The target was a bacterial protein of the RidA family, whose best-known members deaminate reactive enamine and imine metabolites. The site was a largely helical surface bordered by loops, with hydrophobic, polar and charged side chains.

Target sequence: MKEENKTSSEENKRYSQLSNTIHDIGISVKVGSYSDGIEVSPNARWLYLSGMLGMTTNGEIPENITQQSVLAWQNIIKLLESAKMDIRNIVKITQYITIPENIPAYSKIRSGFLGDLKPASTLLLTPQLALAEMLVEVEIIAASLAG

Starting sequence of the 90-residue minibinder: QSVEDMSSREKYELMLAMAEEFREGTDNPDDRITVGSIIGLIRAFLDEDDEDALDVDLEILKDFIREDKEKPGNSPELDRLLSRLLGILD

The predicted pose of the binder on its target:
Amino acid sequence: MKEENKTSSEENKRYSQLSNTIHDIGISVKVGSYSDGIEVSPNARWLYLSGMLGMTTNGEIPENITQQSVLAWQNIIKLLESAKMDIRNIVKITQYITIPENIPAYSKIRSGFLGDLKPASTLLLTPQLALAEMLVEVEIIAASLAG
Amino acid sequence: QSVEDMSSREKYELMLAMAEEFREGTDNPDDRITVGSIIGLIRAFLDEDDEDALDVDLEILKDFIREDKEKPGNSPELDRLLSRLLGILD
């Protein structure tokens, strides 16, 4: 709980963690939930995720932002695990939302999944995603040690 | 303390502790995905100050756990966890 790098996760770490460098110019600390920049070590293996949708593997898209946000983050976890990574390996998040009023509900879900982690982050509003019922799409870049 | 006497916040806290303990005790990748999602959702909802919103969020959490429990191929250990979590919610 208290120290950095997530409490008991250190004892139960399944996957390699990088000693990334946080670069701070004072902007993100005013807002809270992200870092200004993250520098990854030169010996990293990288994972680039396609934008994750709030969609089941059967192609179903729920109506509301909370359900879509949970599905998007579940799909992120699933893809990270397939590469022998977890949320601590996330370096950068790019988030697309279609309705400004949905930002707080989405952000609440993201914060639950990320906990105290502060990856680099961009959130944009866009008029529409590829399907009209899509309310959120989340793009992730992750990195870990080779191995 | 009886589950029926617990506030919604107390239920979230119990479920979080159970899920975190489960995640520490398993190396099954599919189980880790499922329980990791449940942990994230509980944390998101637990950060809510409004008790009425906590009650609404419990119904959403229950629906997600039911969907997870209906998936084929769950390990017996995960199936038991999901059943216990649903028991707390009902």

The binder's second helix lay across target residues including Val70, Gln74, Ile77 and Ile109, with its first and third helices and connecting loops making further contacts. All structures and binding outcomes described here were computed, and none was measured in an assay. Every substitution was made in the binder, and each mutant was compared with the template, the best design up to that point.

## Mutant I33Y

I33Y replaced an isoleucine in the second helix that rested against target Ile77, Lys78 and Glu81. The substitution was predicted to be deleterious. No reliable binding pose emerged, possibly because the aromatic ring was too large for the space between these helices.

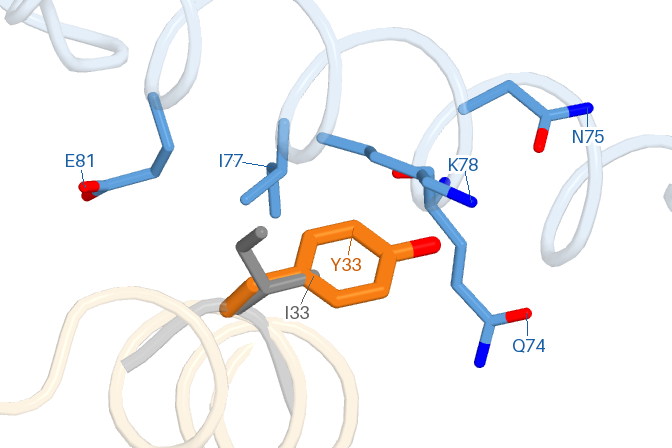
I33Y laid onto the template's pose, with the old side chain in gray, the new one in orange and target residues, including Ile77, Lys78 and Glu81, in blue. Throughout, dashed lines are the polar contacts of just the one model drawn; some don't hold up in repeat predictions, and the text doesn't count them.

## Mutant R23D/R32K

R23D altered a first-helix residue with a backbone hydrogen bond to target Asn12. R32K altered a second-helix arginine that formed a salt bridge with target Glu81 and lay against the like-charged Arg14. Predicted affinity decreased, and the binder could not be placed with confidence. Lysine kept the positive charge but may have paired less well with Glu81, although the charge reversal at position 23 could equally have been responsible.

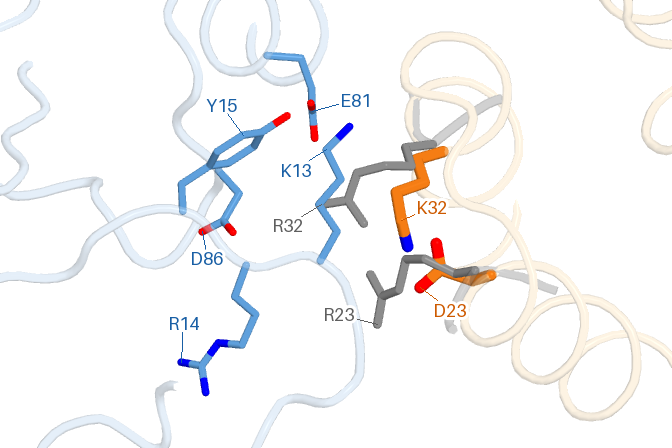
R23D and R32K, with target residues including Arg14, Tyr15 and Glu81.

## Mutant E24Y

Binder Glu24, in the first helix, touched target Asn12 and formed a backbone hydrogen bond to it. E24Y was predicted to be neutral, and the template was kept. Tyr24 made a backbone hydrogen bond to target Arg14 instead. Since backbone bonds need no particular side chain, this position was probably permissive.

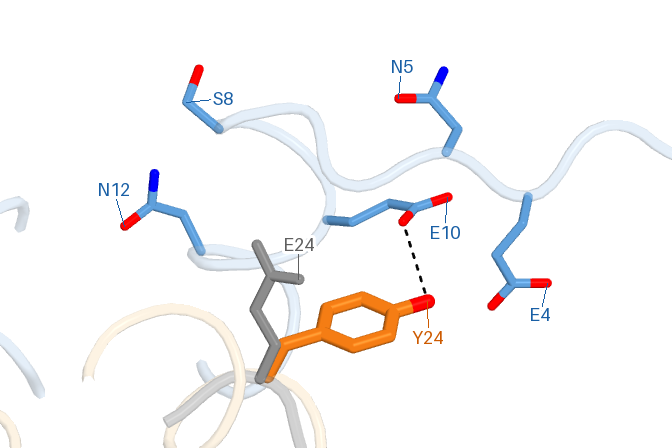
E24Y near target Ser8, Glu10 and Asn12.

## Mutant S37T

S37T added a methyl group to a second-helix serine that sat against target Gln74. The modelled interaction became stronger, and this mutant became the template. Thr37 hydrogen-bonded to Gln74 and packed against both it and target Phe113. Threonine probably suited this mixed surface by offering a hydroxyl to the amide and a nonpolar group to the ring. Binder Arg32 also moved away from target Arg14 and settled against Glu81, which may have eased repulsion.

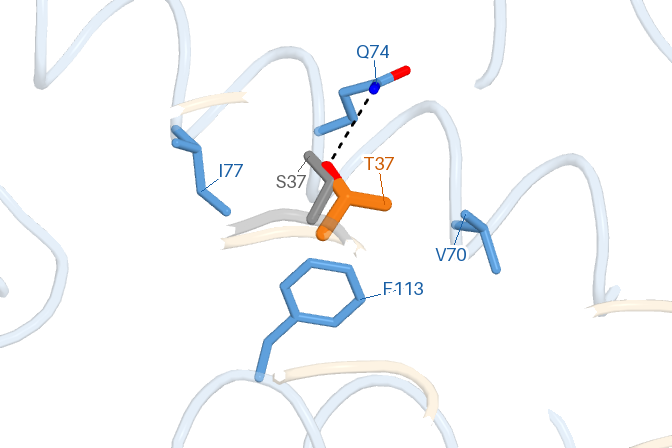
S37T among target Val70, Gln74, Ile77 and Phe113.

## Mutant P29N/R43W

Both substitutions fell in the second helix: P29N at a proline that only grazed target Glu81, and R43W at an arginine lying over target Gly112 and Gly115. The mutant was expected to be a much weaker binder, and it gave no dependable pose. A rigid indole may have fitted the glycine surface poorly, or losing proline may have disturbed the start of the helix.

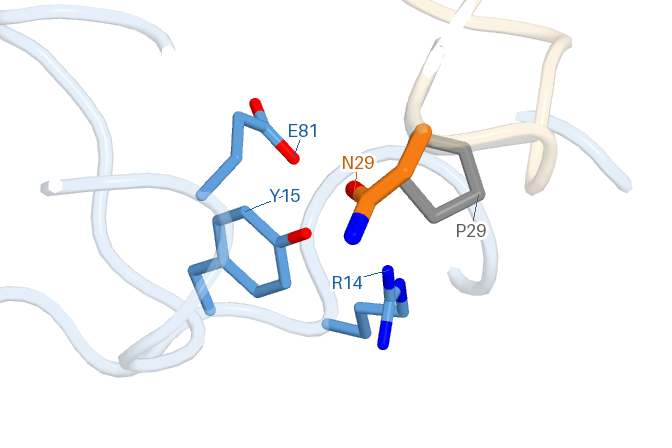
P29N superimposed on the template's pose, near target Arg14, Tyr15 and Glu81.

## Mutant E24S/A44Q

E24S changed a glutamate that, in this template, only brushed target Ser8, Lys13 and Arg88. A44Q enlarged a second-helix alanine nestled against target Lys108 and Ile109. Predicted affinity fell sharply, with no convincing placement of the binder. As position 24 had tolerated tyrosine, crowding by glutamine at position 44 was the likelier cause, though the pairing left this unproven.

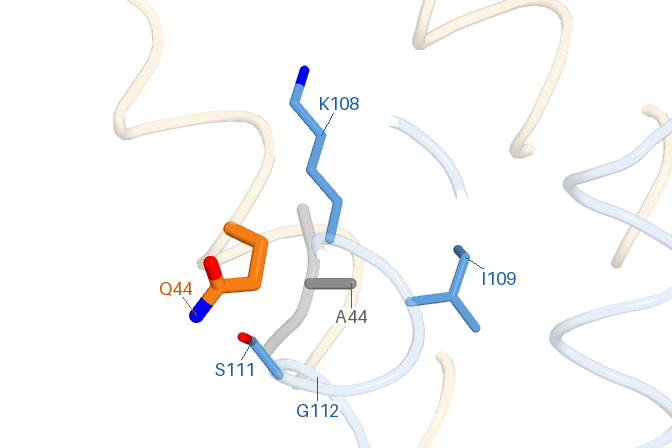
A44Q beside target Lys108, Ile109, Ser111 and Gly112.

## Mutant R43Y

R43Y changed only the arginine that covered target Gly112 and Gly115. This mutant was predicted to bind more weakly. The binder adopted a different pose, in which Tyr43 had no lasting contact with the target. Together with the tryptophan mutant, this suggested that a flexible arginine followed the exposed backbone there better than an aromatic ring could.

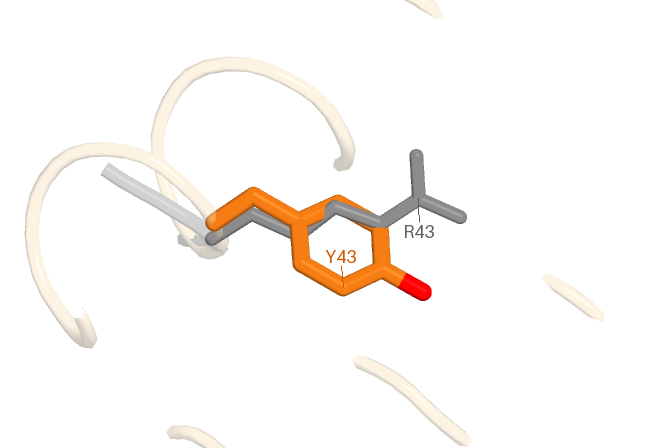
R43Y, with the earlier binder laid onto the new pose and no target residue near enough to be drawn.

## Mutant D47M/I60M

D47M replaced a second-helix aspartate with no persistent target contact, while I60M replaced a third-helix isoleucine that scarcely reached target Thr66. The pair was predicted to be beneficial, and both were carried forward. Met47 packed against target Ser111 and Met60 against Thr66. The long, flexible side chains probably bridged gaps that the shorter residues had left open, but their separate contributions were not resolved.

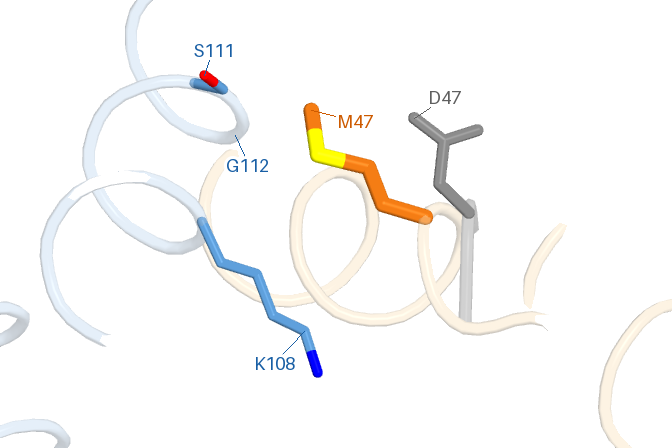
D47M with target Lys108, Ser111 and Gly112.

## Mutant G40Q

Binder Gly40, midway along the second helix, made glancing contact with target Gly112 and Phe113. G40Q was predicted to be strongly deleterious. No trustworthy pose was found. The slight contact of glycine had probably reflected its lack of a side chain, and there may have been no room for glutamine where the helices approached each other.

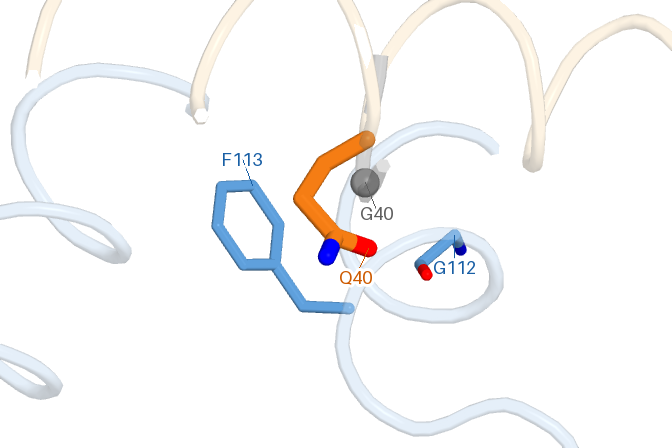
G40Q facing target Gly112 and Phe113.

## Mutant I33V

I33V shortened by one carbon the isoleucine that lay against target Ile77, Lys78 and Glu81. Predicted affinity increased, and the substitution entered the template. Val33 touched the same residues, so the contacts alone did not explain the gain. A smaller branched side chain may have let the helix sit more comfortably, consistent with the earlier result for tyrosine.

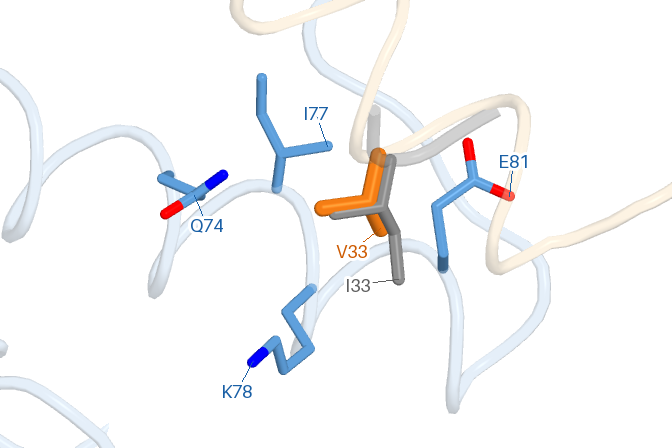
I33V against target Gln74, Ile77, Lys78 and Glu81.

## Mutant D27S

D27S removed the charge from a binder loop residue that had no stable target contact in this template. The modelled interaction was essentially unchanged, and the substitution was not retained. Ser27 likewise formed no stable contact, suggesting that the interface depended little on this side chain.

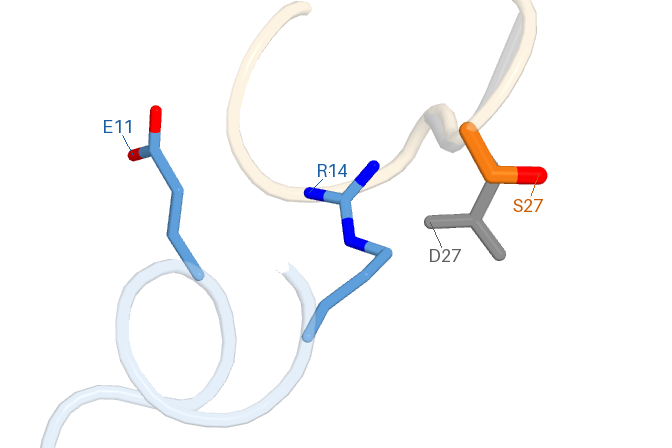
D27S near target Glu11 and Arg14.

## Mutant V33L/T37N

V33L enlarged the valine next to target Ile77, Lys78 and Glu81, and T37N replaced the threonine that hydrogen-bonded to target Gln74 and touched Phe113. The mutant was predicted to bind far more weakly, and its pose was uncertain. Leucine may have crowded position 33, while asparagine lacked the methyl group that threonine could offer Phe113. Either or both could have caused the loss.

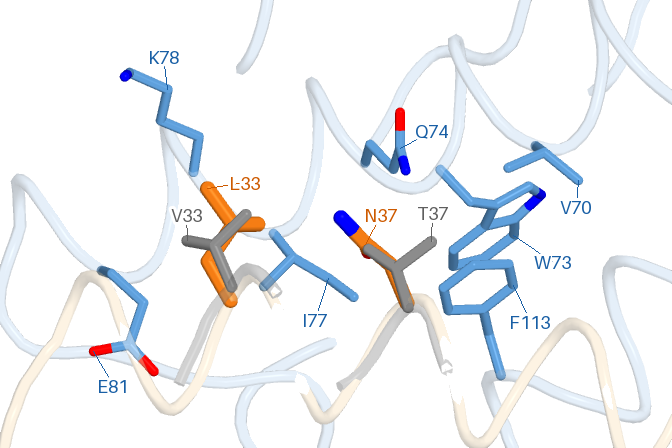
V33L and T37N, with target residues including Gln74, Ile77, Lys78, Glu81 and Phe113.

## Mutant A44N

A44N was a single substitution of the alanine tucked against target Lys108 and Ile109. The modelled interaction became much weaker, and no credible pose remained. This echoed the glutamine mutant and supported the inference that the position had little room for a larger, polar group, which would also be costly to bury beside isoleucine.

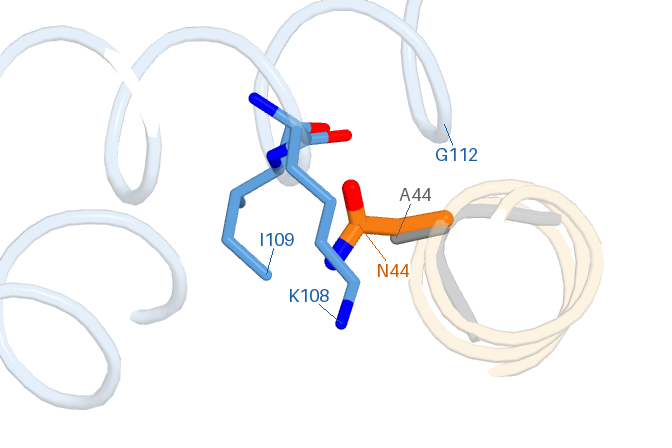
A44N overlaid on the template's pose, beside target Lys108, Ile109 and Gly112.

## Mutant L41N/E48V

L41N replaced a second-helix leucine in contact with target Val70. E48V replaced a loop glutamate that lay against target Lys108 and formed a salt bridge with it. A much weaker binder was predicted. The pose changed, bringing Asn41 against target Phe113 and Val48 against Thr66. Losing a hydrophobic contact and a charge pair together plausibly dislodged the helix, although neither loss was examined alone.

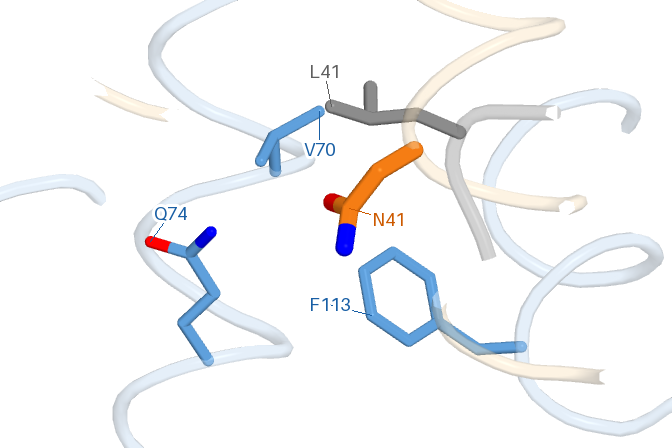
L41N with target Val70, Gln74 and Phe113.

## Mutant L41M

L41M exchanged the leucine on target Val70 for an unbranched hydrophobic residue. The mutant was expected to be a stronger binder and was adopted as the template. Met41 kept the Val70 contact, and binder Met60 gained one with target Gln67. Elsewhere, binder Arg32 lost contact with target Tyr15 and again approached the like-charged Arg14. Methionine may have preserved the nonpolar packing that asparagine could not supply, while its flexibility let the neighbouring helix settle closer.

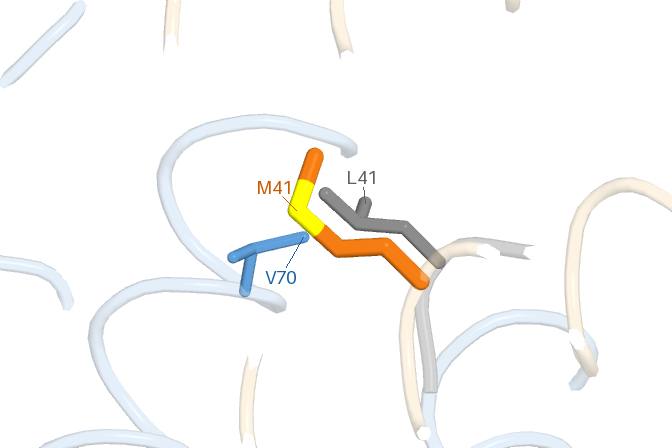
L41M beside target Val70.

## Mutant D27E

D27E lengthened the loop aspartate, which by this stage formed a salt bridge with target Arg14. Predicted affinity stayed about the same, so Asp27 was kept. Glu27 only skimmed target Asn12 and Arg14. As with serine, the result suggested that this intermittent salt bridge contributed little.

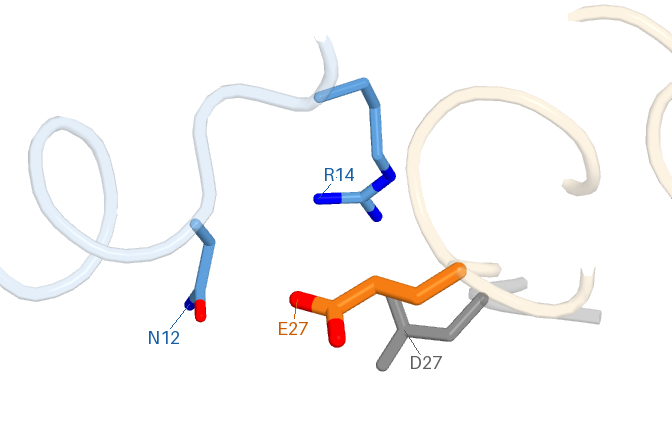
D27E near target Asn12 and Arg14.

## The final design and the preferences of the site

The best design was the L41M mutant, which carried I33V, S37T, L41M, D47M and I60M. It was predicted to bind far more tightly than the starting design, and its interface was modelled with confidence.

Final sequence: QSVEDMSSREKYELMLAMAEEFREGTDNPDDRVTVGTIIGMIRAFLMEDDEDALDVDLEMLKDFIREDKEKPGNSPELDRLLSRLLGILD

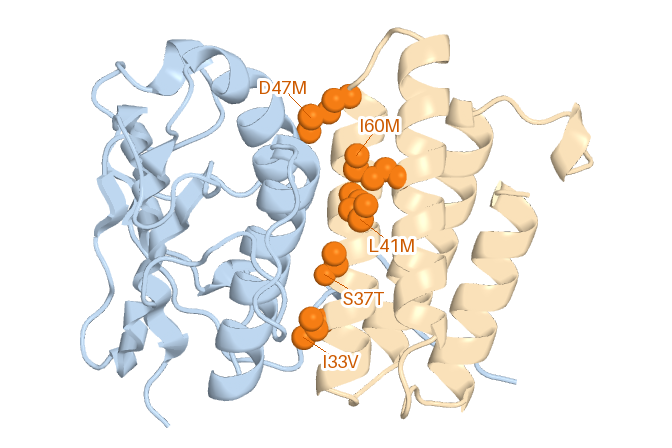
The final complex, with the target in pale blue, the binder in pale orange and side chains that differ from the starting design as orange spheres.

The predictions favored an interface carried by the binder's second helix, with side chains matched to the available space. Valine suited position 33, against target Ile77, Lys78 and Glu81. Threonine suited position 37, hydrogen-bonding to target Gln74 while touching Phe113, and flexible, hydrophobic methionine suited position 41, over target Val70. Positions 40 and 44 were best left as glycine and alanine, and position 43 as arginine over target Gly112. Methionines at 47 and 60, favored as a pair, extended the packing to target Lys108 and Ser111 and to Thr66 and Gln67, respectively.

Salt bridges flanked this core, linking binder Arg32 to target Glu81 and binder Glu48 and Asp57 to target Lys108, though their individual importance was not isolated. Positions 24 and 27 appeared tolerant. The predictions argued against aromatic rings at 33 and 43, against larger polar side chains at 40 and 44 and, less certainly because they arose only in double mutants, against asparagine at 37 or 41.